Designing a minibinder against head decoration protein

This site on head decoration protein poses a problem of mixed chemistry. Leucine, isoleucine and tyrosine side chains offer surface to bury, but they lie among histidine, glutamine and positively charged lysine and arginine. A binder has to cover the greasy parts while leaving the polar groups with either water or a suitable partner.

Target sequence: MPVHVEPKNLRDVLLYEAQNGYSRSVMALNVTELGSVVNAAGDLIVPGGTAAEKKAVGVVVAKGTVVDAHAIVLQKGLVFPDGITDVQKAAALADLKAIGVKVR

Starting binder, a helical miniprotein of 81 residues: SELLEEAREFSQDFLKDLPGVSAKTITKAWNLVEPRLENIENELIKEAGDHSEDSENEILARLAHPAVNLHLAAIKKILSQ

Structure prediction before any mutation:
Amino acid sequence: MPVHVEPKNLRDVLLYEAQNGYSRSVMALNVTELGSVVNAAGDLIVPGGTAAEKKAVGVVVAKGTVVDAHAIVLQKGLVFPDGITDVQKAAALADLKAIGVKVR
Amino acid sequence: SELLEEAREFSQDFLKDLPGVSAKTITKAWNLVEPRLENIENELIKEAGDHSEDSENEILARLAHPAVNLHLAAIKKILSQ
Repeated sequence: MPVHVEPKNLRDVLLYEAQNGYSRSVMALNVTELGSVVNAAGDLIVPGGTAAEKKAVGVVVAKGTVVDAHAIVLQKGLVFPDGITDVQKAAALADLKAIGVKVR
Repeated sequence: SELLEEAREFSQDFLKDLPGVSAKTITKAWNLVEPRLENIENELIKEAGDHSEDSENEILARLAHPAVNLHLAAIKKILSQ
């Protein structure tokens, strides 16, 4: 039996980003997993939370770093909170699209 | 094509924040570069050799950069006239 699963890498999440770091922002993050969809507090979005808690503002691509503009990410690489519904997920994806993060 | 339309939407969204650039100028500039981007897309499709989701993702990723760069260059050319 395999001892471990191959680690997730950046290409599982980030399909395209603008040159010169224009897609990336430094952010205080409480989560570290690549592809995490975060709110402005740096937590995974909280579906059913306050407007601020549920609003997606970026996708984690490195320690302390999100993409929040001019990027294309893969939906299958995104990390959402357990129990998120399809409607709540669609709302988070729409938040990302609104800031310029296309989800494929 | 669907991939080229995705690239257009991505590029327009990328460039919509440019100061002093109207929606009309953005559209006009796209129409000028679209035939060249169609040629680039056709070559990428030939290289891929299949229509898998992975191939479509790679084609889109490779279209995104020239779409933005050519679109921006055309905008600058229009504004310089």

In the starting model, the binder meets the target with helices 1 and 3. Each design below edits the working design, meaning the best one so far. All structures are models, and computation, not experiment, decides whether an edit strengthens binding, weakens it or leaves it alone.

1. What does Leu3Val/Asn57Arg do, with one edit in helix 1 and one in helix 3? Prediction: The pair is strongly deleterious. Binder Leu3 only grazes target Arg104, whereas Asn57 hydrogen-bonds to it and rests against target Leu15 and Leu74. The edited binder cannot be placed reliably. A long, positive side chain beside Arg104 is a plausible cause, though the two edits are not separated here.

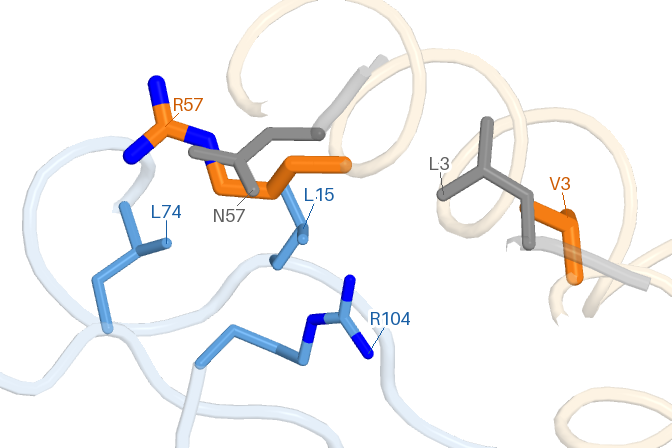
Leu3Val/Asn57Arg, with old side chains in gray, new ones in orange, and target Leu15, Leu74 and Arg104 in blue. Here and below, any dashes link polar atoms that lie close in one sampled model; the discussion ignores those that don't recur across predictions.

2. How does Phe10Asp/His65Gln fare? Prediction: It is highly deleterious. Phe10, in binder helix 1, nestles among target Tyr16, His70, Ala71, Ile72 and Lys102, while His65, in helix 3, touches target Gln19. No dependable complex emerges after the edits. Aspartate probably cannot replace the ring's broad nonpolar surface, and its charge is costly to bury.

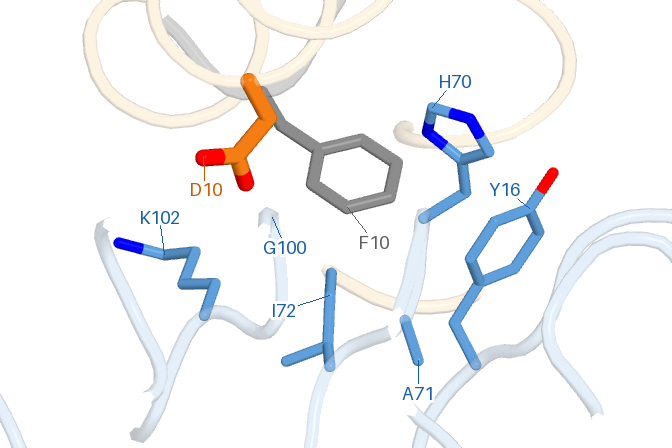
Phe10Asp overlaid on the earlier pose, among target Tyr16, His70, Ile72 and Lys102.

3. What about Leu3Tyr/Phe10Lys, both in helix 1? Prediction: The effect is strongly deleterious. The binder gains a ring at a marginal position near target Arg104 and loses the one beside target Tyr16 and Ile72, leaving its placement uncertain. A flexible, charged lysine seems a poor substitute for phenylalanine, although Tyr3 may contribute.

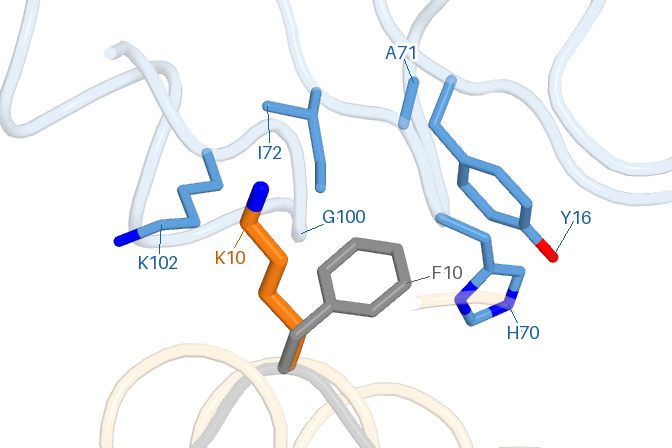
Phe10Lys overlaid on the earlier pose, among target Tyr16, His70, Ile72 and Lys102.

4. What follows from Ala64Thr in helix 3? Prediction: This edit is beneficial, and it enters the working design. Both side chains lie against target Tyr16, but threonine's extra bulk and hydroxyl may better suit that partly polar neighbor. Elsewhere, binder Phe14 reaches target Tyr22, and binder His65 and Asn69 gain hydrogen bonds to target Tyr16 and Gln19, respectively. Binder Glu6 loses its salt bridge to target Lys102. The benefit may therefore come from a wider settling of the interface.

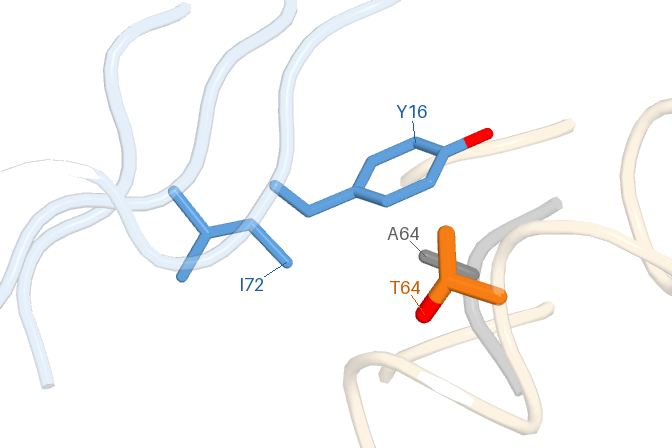
Ala64Thr beside target Tyr16 and Ile72.

5. How does the binder respond to Phe10Asp/Lys46Ala? Prediction: The combination is severely deleterious. Lys46, in binder helix 2, has no lasting contact with the target, while Phe10 fills the patch around target Tyr16 and Ile72. The model finds no convincing arrangement for the variant, and the missing ring is the likelier reason.

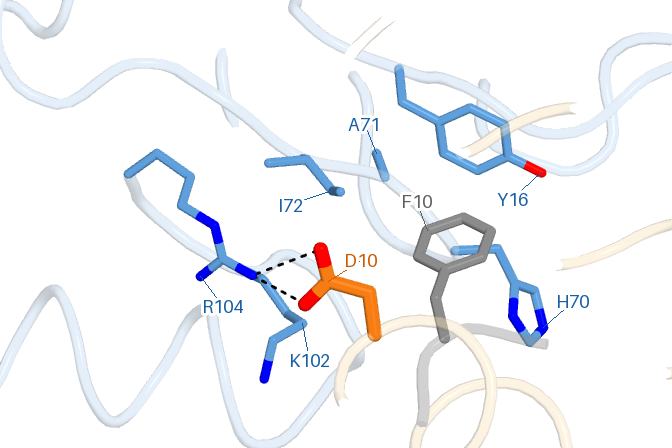
Phe10Asp with target Tyr16, His70, Ile72, Lys102 and Arg104.

6. What happens with Asn57Ser in helix 3? Prediction: This single edit is strongly deleterious. Asparagine lies against target Leu15 and Leu74 while hydrogen-bonding to target Arg104, and with serine the binding geometry becomes uncertain. Serine is also polar, but it may be too short to do both jobs.

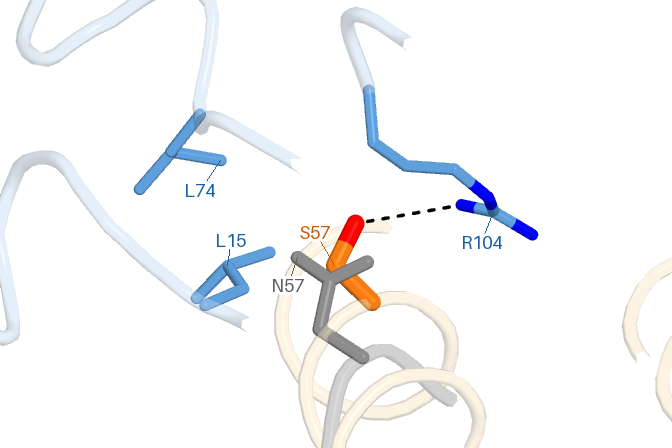
Asn57Ser near target Leu15, Leu74 and Arg104.

7. What is the effect of Ile40Leu in helix 2? Prediction: It is roughly neutral, so the working design keeps Ile40. Neither side chain makes sustained contact with the target, and exchanging these hydrophobic isomers presumably leaves the binder's fold much as it is.

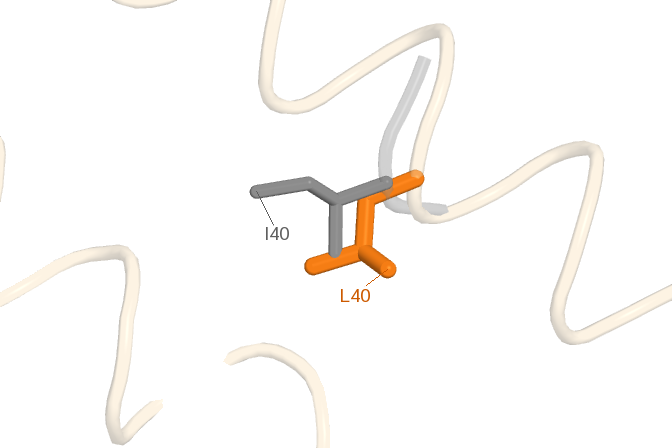
Ile40Leu, with no target residue close enough to draw.

8. Where does Phe14His/His65Phe lead? Prediction: The swap is deleterious and is not kept. In helix 1, Phe14 touches target Ala18, Tyr22 and His70, whereas His14 contacts only His70, adding a hydrogen bond to it. In helix 3, Phe65 stays against target Gln19 but gives up histidine's contact and hydrogen bond with target Tyr16. Binder Asn69 also loses its bond to Gln19, although binder Glu6 regains its salt bridge to target Lys102. The losses may outweigh the gains, but neither edit can be blamed alone.

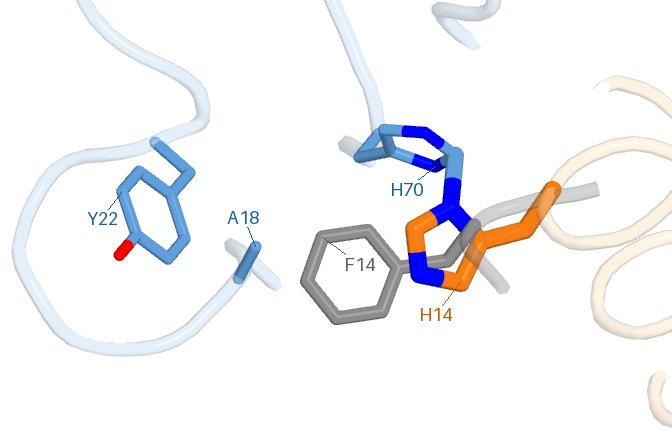
Phe14His beside target Ala18, Tyr22 and His70.

9. How does Asn57Trp compare with the working design? Prediction: Tryptophan is highly deleterious here. The compact amide between target Leu15, Leu74 and Arg104 gives way to a bulky ring system, and no trustworthy complex results. Tryptophan probably crowds the site, and it lacks an oxygen to accept arginine's hydrogen bond.

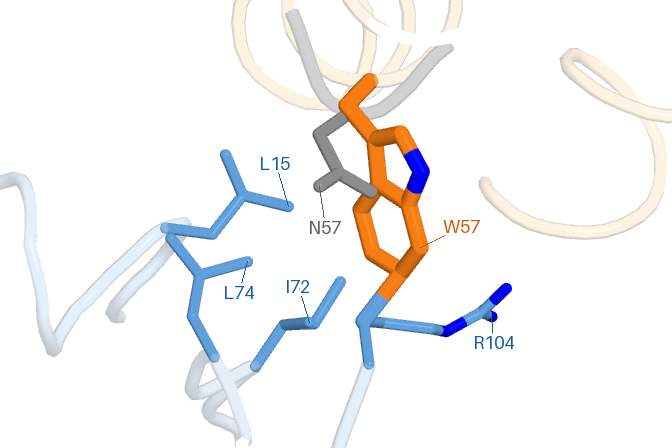
Asn57Trp with target Leu15, Ile72, Leu74 and Arg104.

10. What does the charge reversal Glu56Lys do in helix 3? Prediction: The result is about neutral, and Glu56 stays. Its salt bridge to target Arg104 disappears in the variant, where lysine only brushes that residue. Binder Glu53 pairs with Arg104 instead, which suggests that a nearby acid can cover for the loss.

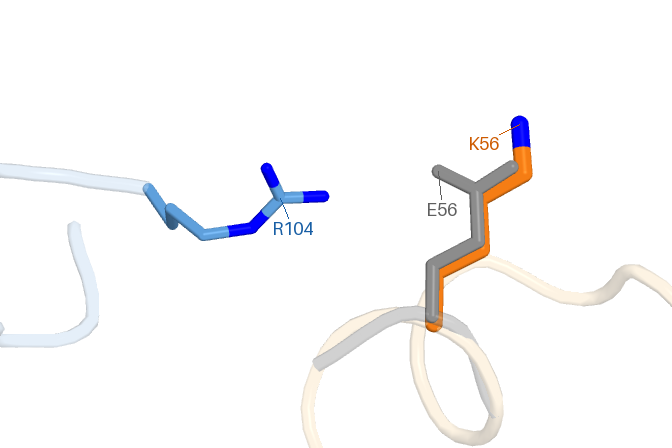
Glu56Lys next to target Arg104.

11. What comes of Leu60Val/Ala61Ile, neighbors in helix 3? Prediction: Together they are deleterious. Leu60 leans on target Ile72 and Arg104, while the shorter valine keeps Arg104 but trades Ile72 for target Leu15. Binder position 61 touches Leu15 with either side chain. Uncovering Ile72 may be the cost, or these beta-branched residues may suit the helix less well.

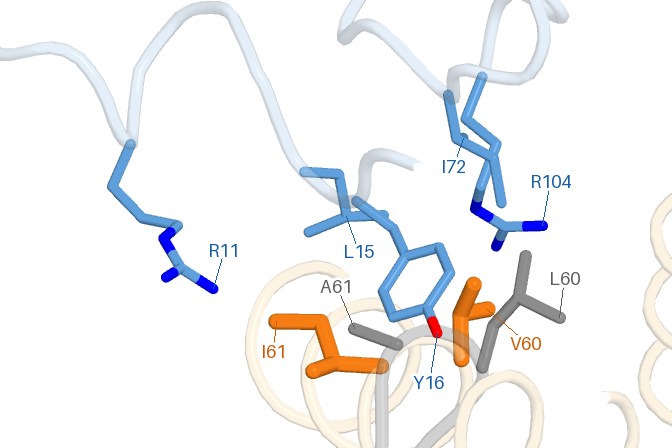
Leu60Val/Ala61Ile with target Arg11, Leu15, Tyr16, Ile72 and Arg104.

12. How does Val68Asp in helix 3 turn out? Prediction: It is beneficial and joins Ala64Thr in the working design. Valine hardly reaches target Tyr16, but aspartate hydrogen-bonds to both Tyr16 and target His70 and lies against the histidine. A carboxylate is a natural acceptor for a tyrosine hydroxyl and a histidine NH. That appears to outweigh the loss of binder Phe14's contact with target Ala18, binder Asp54's salt bridge to target Lys76, and binder His65's hydrogen bond to Tyr16.

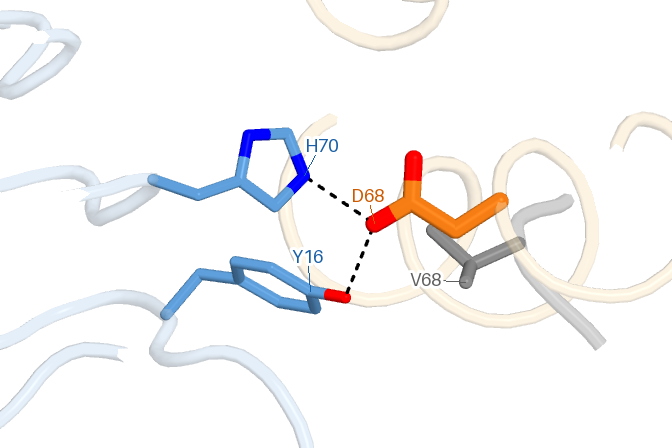
Val68Asp beside target Tyr16 and His70.

13. What does His65Gln do by itself? Prediction: It is essentially neutral and is not carried forward. Binder His65 now touches and hydrogen-bonds to target Gln19, whereas glutamine rests against target Tyr16. The salt bridge from binder Asp54 to target Lys76 returns, so the changes may balance. This also points to Phe10Asp as the main problem in design 2, though the background differs.

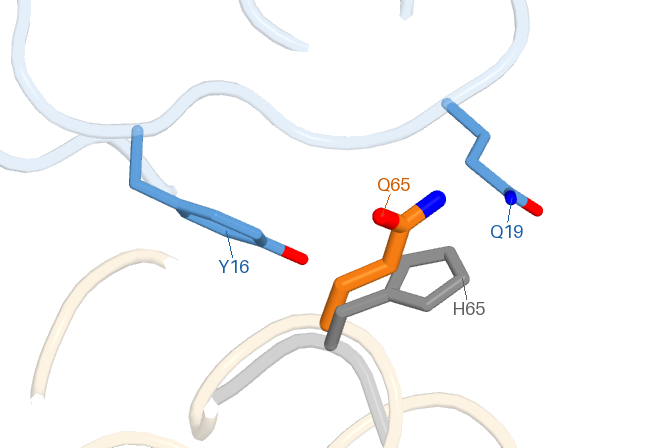
His65Gln near target Tyr16 and Gln19.

14. And Asn57Gln, which lengthens the side chain by one carbon? Prediction: The edit is strongly deleterious. Asn57 touches target Leu15 and hydrogen-bonds to target Arg104, but the glutamine variant has no reliable docking position. Since the amide is preserved, exact reach and shape seem to matter, a reading that also fits serine, tryptophan and arginine.

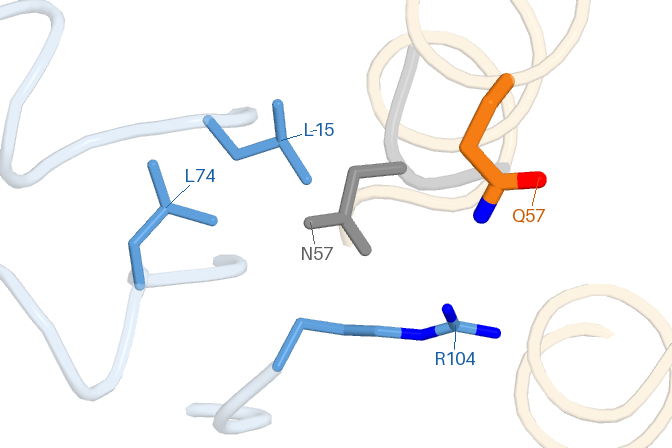
Asn57Gln overlaid on the earlier pose, with target Leu15, Leu74 and Arg104.

15. What is the outcome of Phe14His/His65Gln? Prediction: The pair is beneficial, and both edits pass into the working design. Binder His14 keeps the contact with target His70 but loses target Tyr22. Gln65 gives up the hydrogen bond to target Gln19 and only skims it and target Tyr16, while binder Asp54 regains target Lys76. These contacts do not readily explain the gain. His65Gln alone is neutral, so His14 seems to help, at least alongside Gln65. Design 8 also carries His14, but with Phe65 and Val68, so its value may depend on its surroundings.

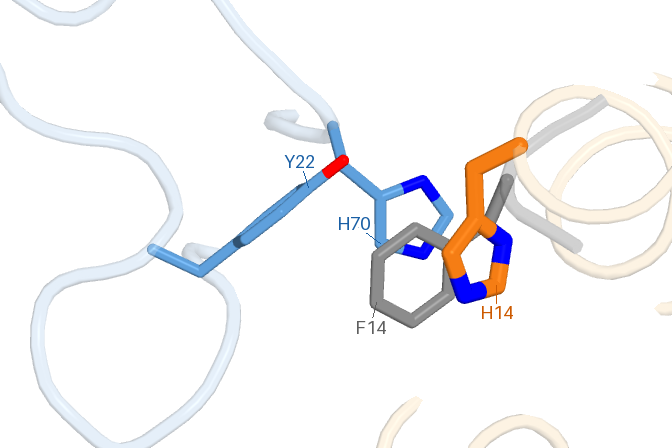
Phe14His beside target Tyr22 and His70.

16. How does Phe10Asp behave on its own? Prediction: It is severely deleterious. Without the ring that lies among target Tyr16, His70, Ala71, Ile72 and Lys102, the model cannot settle on a complex. This time the effect belongs to position 10 alone. Together with the lysine variant, it suggests that the patch needs nonpolar bulk and accepts neither charge.

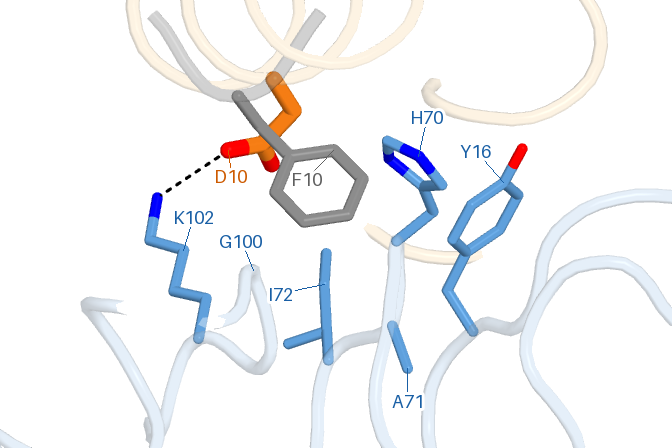
Phe10Asp among target Tyr16, His70, Ala71, Ile72 and Lys102.

17. What changes with Asn69Leu in helix 3? Prediction: The edit is close to neutral, and Asn69 remains. Leucine makes fuller contact with target Gln19 than asparagine does, but a greasy side chain probably gains little against a polar loop residue.

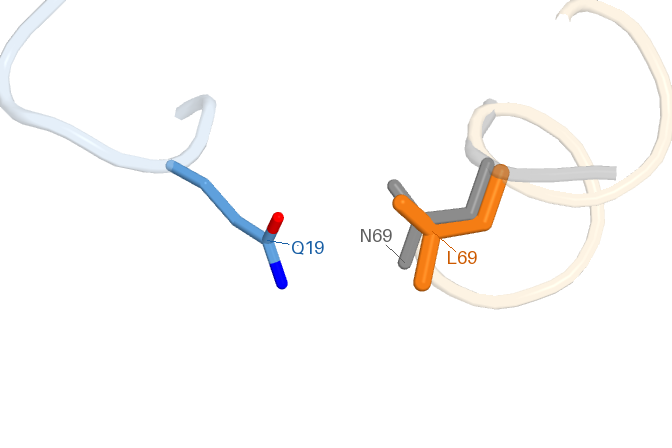
Asn69Leu next to target Gln19.

18. What does Gln12Leu do in helix 1? Prediction: Its effect is about neutral, and the working design is unchanged. Neither residue engages the target consistently. Position 12 falls midway between binder residues 10 and 14 in sequence, so the helical turn likely points it away from the interface.

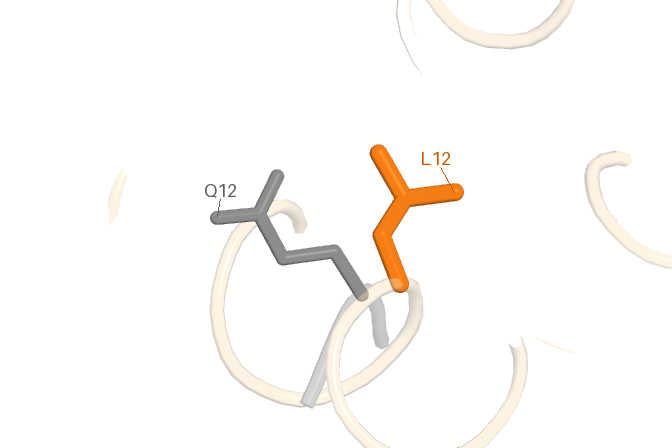
Gln12Leu, with no target residue near enough to show.

The best design overall is design 15, which carries Phe14His/Ala64Thr/His65Gln/Val68Asp. It is predicted to be far better than the starting binder, and its interface is modelled with confidence.

Final sequence: SELLEEAREFSQDHLKDLPGVSAKTITKAWNLVEPRLENIENELIKEAGDHSEDSENEILARLTQPADNLHLAAIKKILSQ

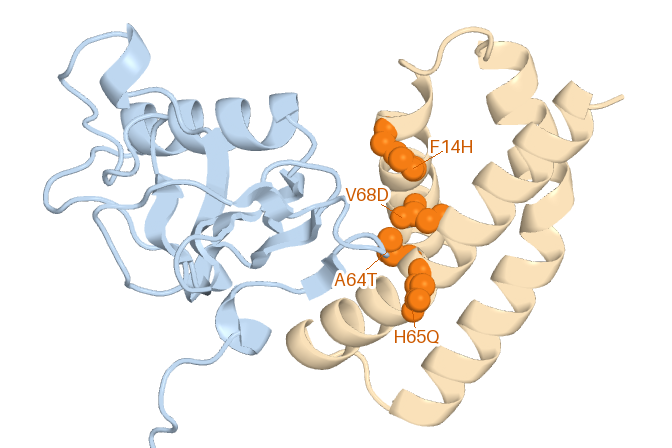
The final complex, with the target in pale blue, the binder in pale orange and side chains that differ from the start as orange spheres.

What does this target want from a binder? Above all, the predictions favor keeping Phe10 against the patch around target Tyr16 and Ile72, and Asn57 between target Leu15 and Arg104. They argue against a charge at position 10 and against shorter, longer or bulkier replacements at 57. Binder Leu60 and Ala61 cover target Ile72 and Leu15, and are preferred to a valine and isoleucine pair.

Around target Tyr16 and His70, the predictions favor well-placed polar side chains: threonine at binder position 64, a hydrogen-bonding aspartate at 68 and, in that setting, histidine at 14 with glutamine at 65. Histidine at 14 with phenylalanine at 65 is disfavored in the one background tested. Binder acids complete the modelled interface, with Glu6 meeting target Lys102 and Arg104, Asp54 meeting target Lys76, and Glu56 meeting Arg104, though Glu56 appears replaceable when another acid can step in. Adding leucine at the edge of the interface or away from it brings no predicted gain.